Interviewer: The starting design is an 81-residue minibinder: MTFELVPREDFDYEFEDEDGDRFRVEAVEVWRYYDEENGEEGYVFQVYAEADPDVLDPAELRLRAKEIRRFIRRNPRFPRQ

Its target is a rosid Fe2OG dioxygenase domain-containing protein: MTRSLGLEDNCFSDLYGNMDIRFNLYPPCPRPDLVLGFKSHSDSSLITHVLQDKEVEGLQFLKGDEWFRAPIVPDALLIIVGDQVEILSNGAFKGAVHQVVIHPDKERISVAAFCYGESYKIEPFERLVDESRPRLYRKMENYGDIFMENYQKGRRTIEEAKIYV

A model of the two together, with the target as the first chain:
Amino acid sequence: MTRSLGLEDNCFSDLYGNMDIRFNLYPPCPRPDLVLGFKSHSDSSLITHVLQDKEVEGLQFLKGDEWFRAPIVPDALLIIVGDQVEILSNGAFKGAVHQVVIHPDKERISVAAFCYGESYKIEPFERLVDESRPRLYRKMENYGDIFMENYQKGRRTIEEAKIYV
Amino acid sequence: MTFELVPREDFDYEFEDEDGDRFRVEAVEVWRYYDEENGEEGYVFQVYAEADPDVLDPAELRLRAKEIRRFIRRNPRFPRQ
Repeated sequence: MTRSLGLEDNCFSDLYGNMDIRFNLYPPCPRPDLVLGFKSHSDSSLITHVLQDKEVEGLQFLKGDEWFRAPIVPDALLIIVGDQVEILSNGAFKGAVHQVVIHPDKERISVAAFCYGESYKIEPFERLVDESRPRLYRKMENYGDIFMENYQKGRRTIEEAKIYV
Repeated sequence: MTFELVPREDFDYEFEDEDGDRFRVEAVEVWRYYDEENGEEGYVFQVYAEADPDVLDPAELRLRAKEIRRFIRRNPRFPRQ
């Protein structure tokens, strides 16, 4: 990621010093078509590591207008790009929109490790902003604190960061 | 079949595992449904527990996840499926 953005290799070296780990349980539902286990969102993290259930799929990613299943790879951690990378990269990378569906007969448990930066303030890297690539995101403070309120209102948190042009 | 959102704070609680570690379980959304064909009531929910593990080792995380699931299921407010 760092080199594809033309940045110094150590820009993200402190990621693992500030991490929240959550264990998520989803019970089965006989009508999984009528409800989501977790509504569509992008994470407020820099990067999220996900250990999926050993057997039960449920995680899906939005690409274009279609939802794609995340296949289970045994004992692998799936990497999800969060909103803070979108802001830092001035939109060169997008926070990955994902959702969780429920299995009709089986419960699902997953583990998410949310990696947050040490910085209280998040804004685009200065070298990614110039005449041909204007600043697309405002400087944000407390970005990790506003997810749940936006989630409950059906809004993506990143919309608070975008500069409307 | 109909779904109704129930207050999520009714499902929040704390527990202590066998090693003395404390966990807070929080519900994200809890939906109650009534299956009219079978005359049964059910729940759809997502809950999470925050933990402070030292490492992102898949084998250790899976063992911890099984333990946390067991404690979540002990809460009488989370019906068995």

How does the binder sit?

Designer: Its fourth strand and the following loop pair with a target strand at Ile21, Phe23 and Leu25. Its helix covers target Phe23, Leu25, Leu51, Ile109 and Val111, with arginines reaching target Asp75 and Glu107. All these structures are modelled, and every effect on binding is computed from them rather than measured.

Interviewer: What about alanine 51 to valine with leucine 56 to valine?

Designer: In that loop, Ala51 makes a backbone hydrogen bond with target Ile21 and touches Phe23, while Leu56 contacts target Met19, His49 and Ala113. The pair is predicted to be damaging. Val51 adds packing against target Ile21, but Val56 keeps only Met19. Lost reach may be responsible, though neither mutation is isolated here.

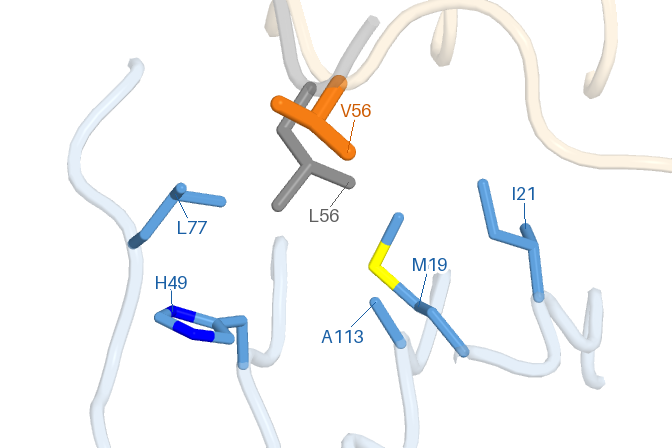
Leucine 56 to valine, old side chain gray and new orange, with target Met19, Ile21, His49, Leu77 and Ala113 in blue. Only one of the repeated predictions is pictured each time, with dashes for its possible hydrogen bonds; the description keeps to bonds found in a majority of the models.

Interviewer: And isoleucine 72 to valine?

Designer: This helix residue rests against target Leu25. Shortening it is predicted to be damaging, so the starting design remains the incumbent, the best so far. Valine still reaches Leu25, perhaps less snugly, and binder Leu56 loses target Ala113.

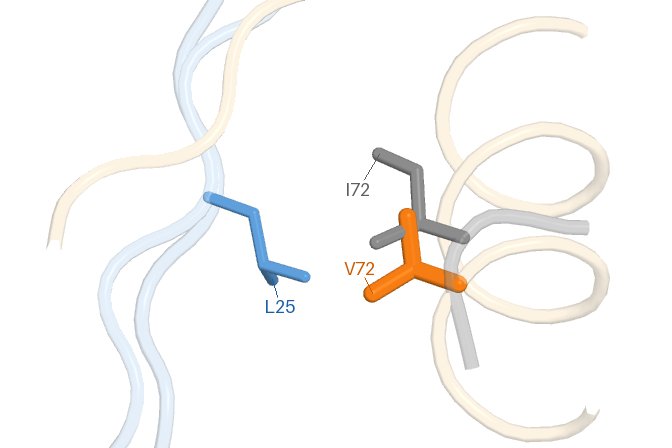
Isoleucine 72 to valine, with target Leu25.

Interviewer: What does valine 47 to phenylalanine do?

Designer: Val47, on the fourth strand, has backbone pairing and packing with target Leu25. The mutation is predicted to be advantageous, and this mutant becomes the incumbent. The binder shifts: Phe47 pairs with target Phe23, and binder Phe45 takes over Leu25. The benefit probably comes from this new strand alignment, since the ring itself shows no firm packing.

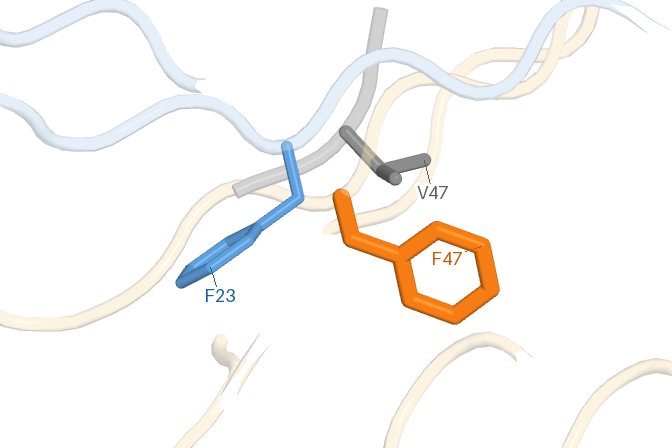
Valine 47 to phenylalanine, with target Phe23 and the old binder overlaid on the new pose.

Interviewer: What about leucine 56 to valine alone?

Designer: Leu56 now touches target Met19 and His49. The mutation is predicted to be damaging. Valine keeps both partners, but binder Val55 loses target Ile21, suggesting that leucine seats the whole loop better.

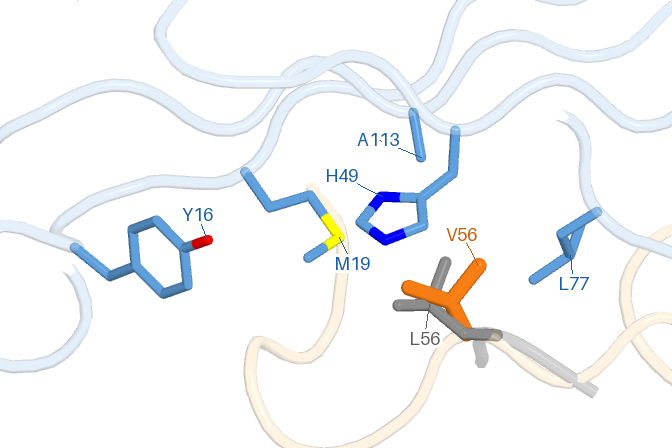
Leucine 56 to valine, with target Tyr16, Met19, His49, Leu77 and Ala113.

Interviewer: And tryptophan 31 to isoleucine?

Designer: Trp31, on the third strand, lies against target Met148 and Tyr151. Replacing it is predicted to be severely damaging. Isoleucine only grazes target Val35, and the binder moves, losing the pairing between its Phe45 and target Leu25. The large ring may help hold the alignment.

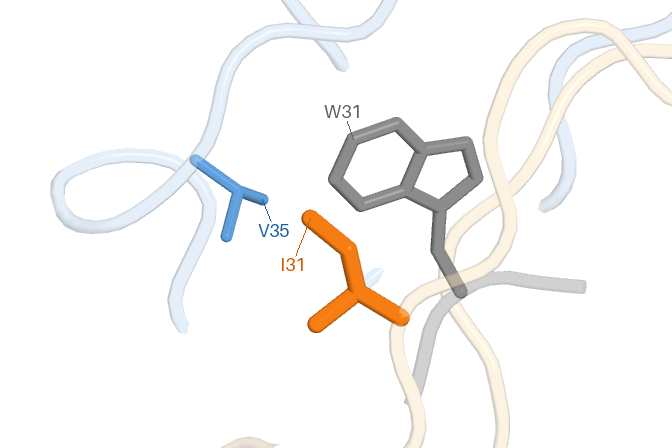
Tryptophan 31 to isoleucine, with target Val35 and the old binder overlaid on the new pose.

Interviewer: How about phenylalanine 47 to leucine with glutamate 50 to aspartate?

Designer: Phe47 pairs with target Phe23, and loop residue Glu50 brushes target Ile21. Together the mutations are predicted to be damaging. Leu47 hardly meets Phe23, and Asp50 has no lasting contact. Weakened strand pairing is a plausible cause, but either mutation could contribute.

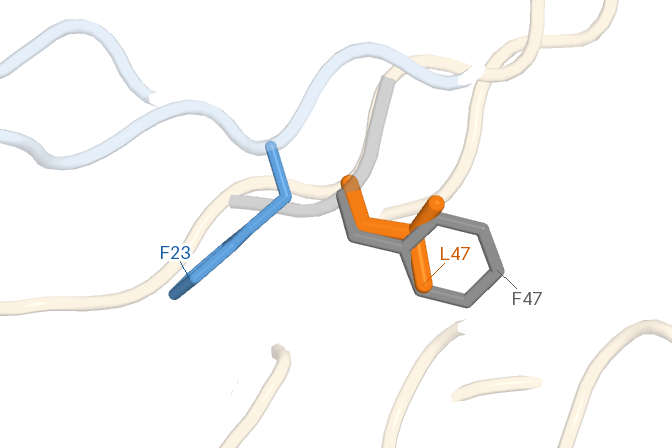
Phenylalanine 47 to leucine, with target Phe23.

Interviewer: What happens with glutamate 40 to valine?

Designer: Glu40, on the fourth strand, skims target Pro30 and Arg31. Valine is predicted to be advantageous and joins the incumbent. It packs against Arg31, while binder Asn38 gains target Leu34. This target loop seems to suit a compact nonpolar neighbour better than an opposite charge.

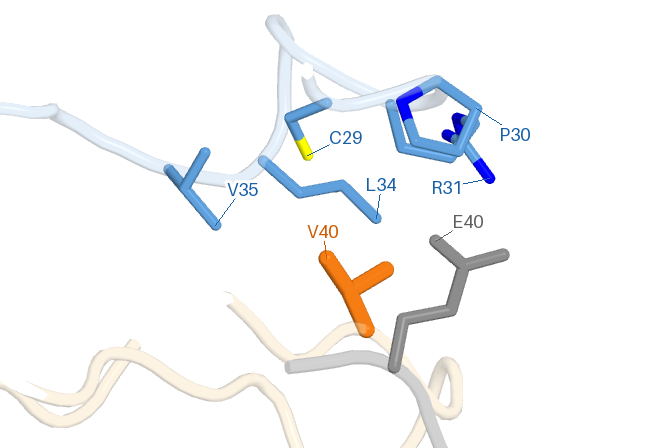
Glutamate 40 to valine, with target Cys29, Pro30, Arg31, Leu34 and Val35.

Interviewer: And tyrosine 48 to aspartate?

Designer: Tyr48, on the same strand, leans on target Arg22. Aspartate is predicted to be tolerated, leaving the incumbent unchanged. It forms a salt bridge with Arg22, which may compensate for the lost packing.

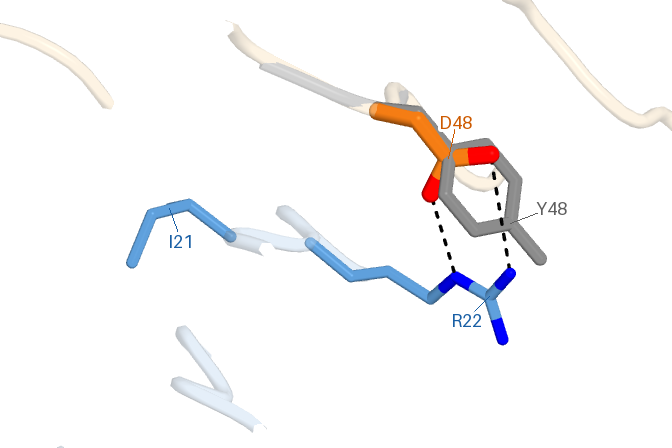
Tyrosine 48 to aspartate, with target Ile21 and Arg22.

Interviewer: What about methionine 1 to tyrosine with tryptophan 31 to methionine?

Designer: The terminal Met1 contacts target Val35 and Leu36, while Trp31 now only brushes target Tyr151 and Gln152. This combination is predicted to be damaging. Tyr1 keeps both partners, adds target Lys39 and hydrogen-bonds to the Leu36 backbone; Met31 grazes target Met148. Losing tryptophan may outweigh those gains, which would fit the isoleucine mutant, but the effects aren't separated.

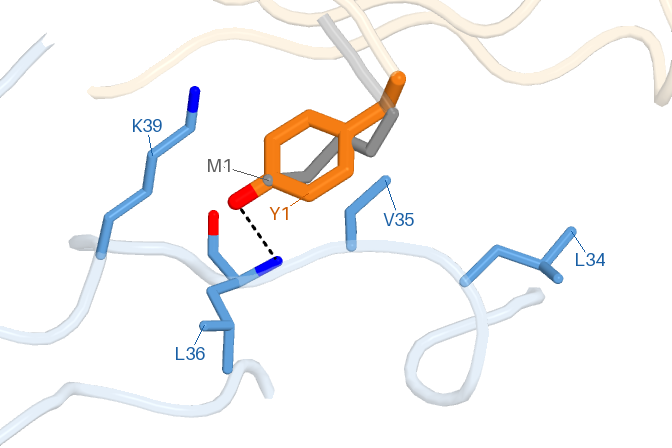
Methionine 1 to tyrosine, with target Leu34, Val35, Leu36 and Lys39.

Interviewer: And glutamine 46 to asparagine?

Designer: Gln46, on the fourth strand, sits against target Arg22. The shorter amide is predicted to be tolerated and isn't kept. It still reaches Arg22, so the extra length appears unnecessary.

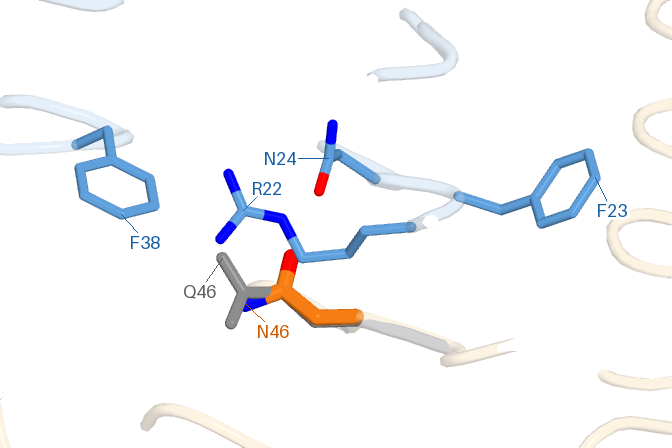
Glutamine 46 to asparagine, with target Arg22, Phe23, Asn24 and Phe38.

Interviewer: How does valine 44 to isoleucine with proline 53 to alanine fare?

Designer: Strand residue Val44 touches target Tyr26 and Gly37; loop residue Pro53 has no stable partner. The pair is predicted to be advantageous, and both enter the incumbent. Neither position gains a partner, though binder Met1 and Phe3 settle onto target Leu34 and Val35, respectively. Fuller packing or a more relaxed loop might help, but the contacts don't say which.

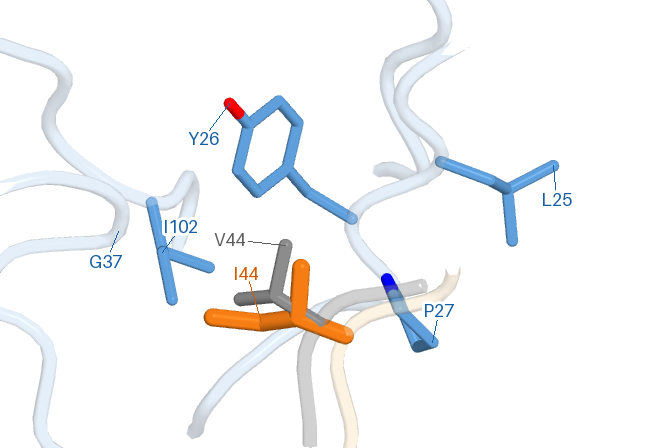
Valine 44 to isoleucine, with target Leu25, Tyr26, Pro27, Gly37 and Ile102.

Interviewer: What about alanine 65 to threonine with glutamine 81 to lysine?

Designer: Ala65 faces target Phe23 and Ile109 from the helix, and the terminal Gln81 skims target Pro27. The pair is predicted to be tolerated; the incumbent stands. Thr65 keeps both contacts, and Lys81 makes none consistently. Gains elsewhere on target Phe23 and Ile109 may balance the helix's losses at Leu25 and Glu107.

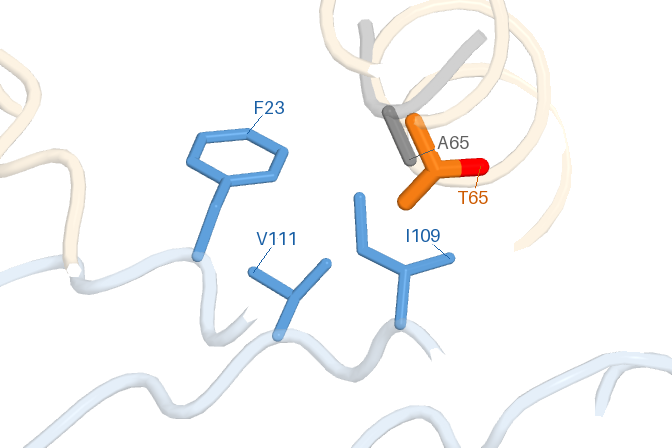
Alanine 65 to threonine, with target Phe23, Ile109 and Val111.

Interviewer: And valine 55 to isoleucine?

Designer: This loop residue covers target Met19 and Ile21. Isoleucine is predicted to be tolerated and isn't adopted. It touches the same pair, so its extra carbon apparently adds little.

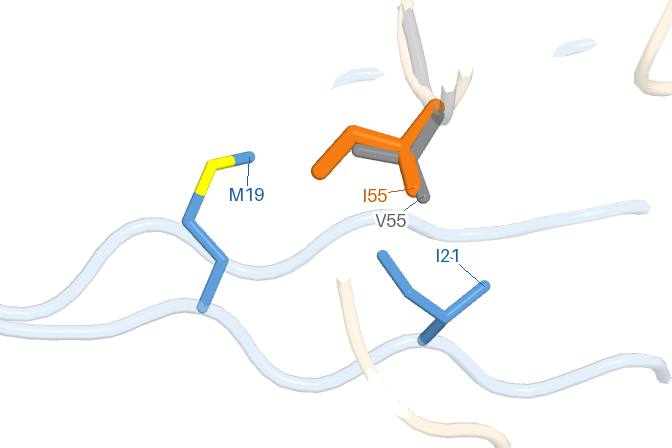
Valine 55 to isoleucine, with target Met19 and Ile21.

Interviewer: What does arginine 62 to asparagine do?

Designer: From the helix, Arg62 contacts target Leu51 and Lys54, hydrogen-bonds to the Gln52 backbone and forms a salt bridge with Asp75. The mutation is predicted to be tolerated, without displacing the incumbent. Asparagine retains only the packing, suggesting that those polar links contribute little, perhaps because water competes for them.

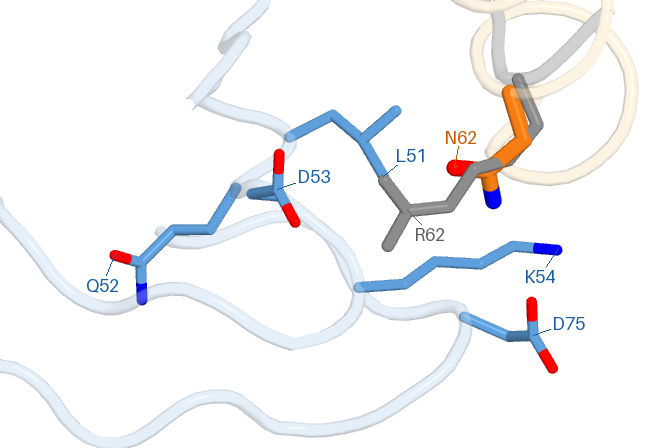
Arginine 62 to asparagine, with target Leu51, Gln52, Asp53, Lys54 and Asp75.

Interviewer: And tyrosine 33 to arginine?

Designer: Tyr33, on the third strand, nestles against target Cys29, Val35 and Ile102. Arginine is predicted to be damaging. It keeps only Ile102, and although polar contacts appear elsewhere, a flexible charged chain probably covers this nonpolar patch less well than a ring.

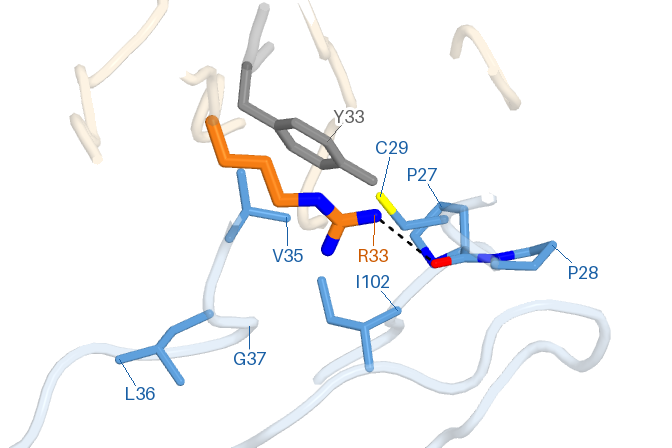
Tyrosine 33 to arginine, with target residues including Cys29, Val35 and Ile102.

Interviewer: How about phenylalanine 45 to tyrosine with arginine 73 to histidine?

Designer: Phe45 pairs with target Leu25 and lies against it and Pro27, while helix residue Arg73 forms a salt bridge with target Glu107. These mutations are predicted to be tolerated and aren't carried forward. Tyr45 preserves the strand contacts and His73 hydrogen-bonds to Glu107, so both plausibly fill the old roles.

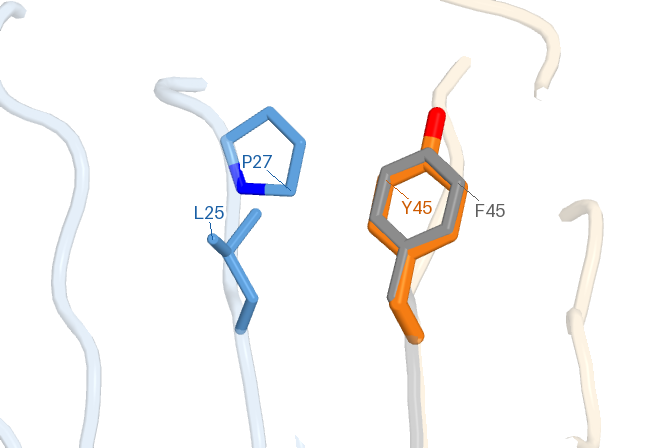
Phenylalanine 45 to tyrosine, with target Leu25 and Pro27.

Interviewer: And glutamine 46 to methionine?

Designer: Gln46 still rests on target Arg22. Methionine is predicted to be tolerated, so the incumbent stays. It keeps Arg22 and adds target Phe38 without evident benefit. Taken with asparagine, this suggests a permissive position.

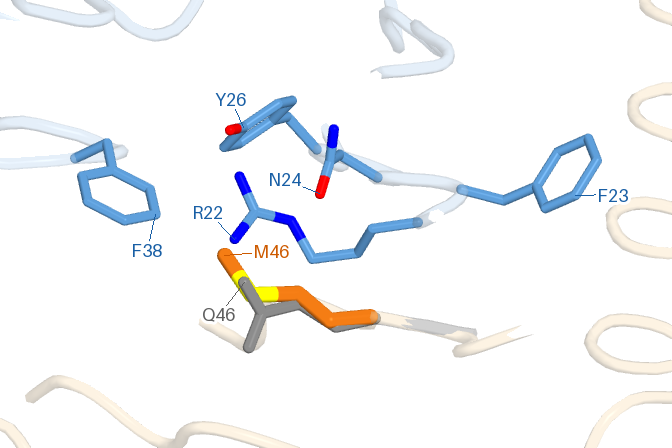
Glutamine 46 to methionine, with target Arg22, Phe23, Asn24, Tyr26 and Phe38.

Interviewer: Which design comes out best overall?

Designer: The one combining valine 47 to phenylalanine, glutamate 40 to valine, valine 44 to isoleucine and proline 53 to alanine. Together these are predicted to be strongly advantageous over the start, and the interface is modelled with confidence.

Its sequence is: MTFELVPREDFDYEFEDEDGDRFRVEAVEVWRYYDEENGVEGYIFQFYAEADADVLDPAELRLRAKEIRRFIRRNPRFPRQ

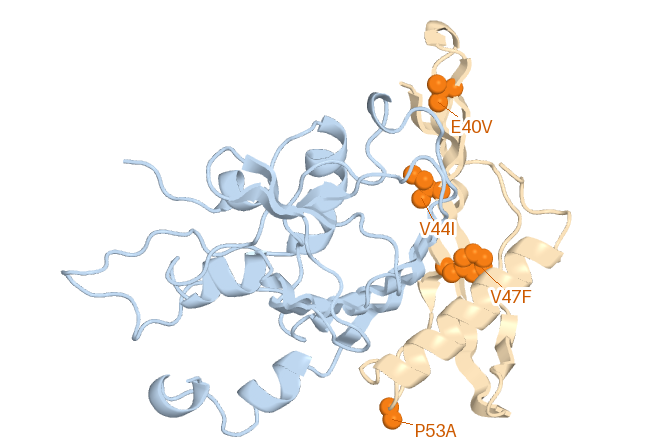
The final complex, with the target pale blue, the binder pale orange and side chains differing from the start as orange spheres.

Interviewer: What does this target want from a binder?

Designer: The predictions favor a paired strand flanked by nonpolar packing. Binder positions 45, 47 and 49 make backbone hydrogen bonds with target Leu25, Phe23 and Ile21, with phenylalanine preferred at 47 and either phenylalanine or tyrosine at 45.

At one end, they favor binder Tyr33 on the patch around target Val35, Val40 against target Arg31, and a branched nonpolar residue at 44 against target Tyr26. At the other, binder Leu56 and valine or isoleucine at 55 cover target Met19. The helix supplies Leu61, Ala65, Ile68 and Ile72 to the target's nonpolar sheet face.

They disfavor shortening binder Leu56 or Ile72, replacing Trp31 with a smaller side chain, or putting arginine at 33. Binder positions 46, 48 and 62 look more forgiving, so the predictions favor protecting strand alignment and hydrophobic coverage over adding salt bridges.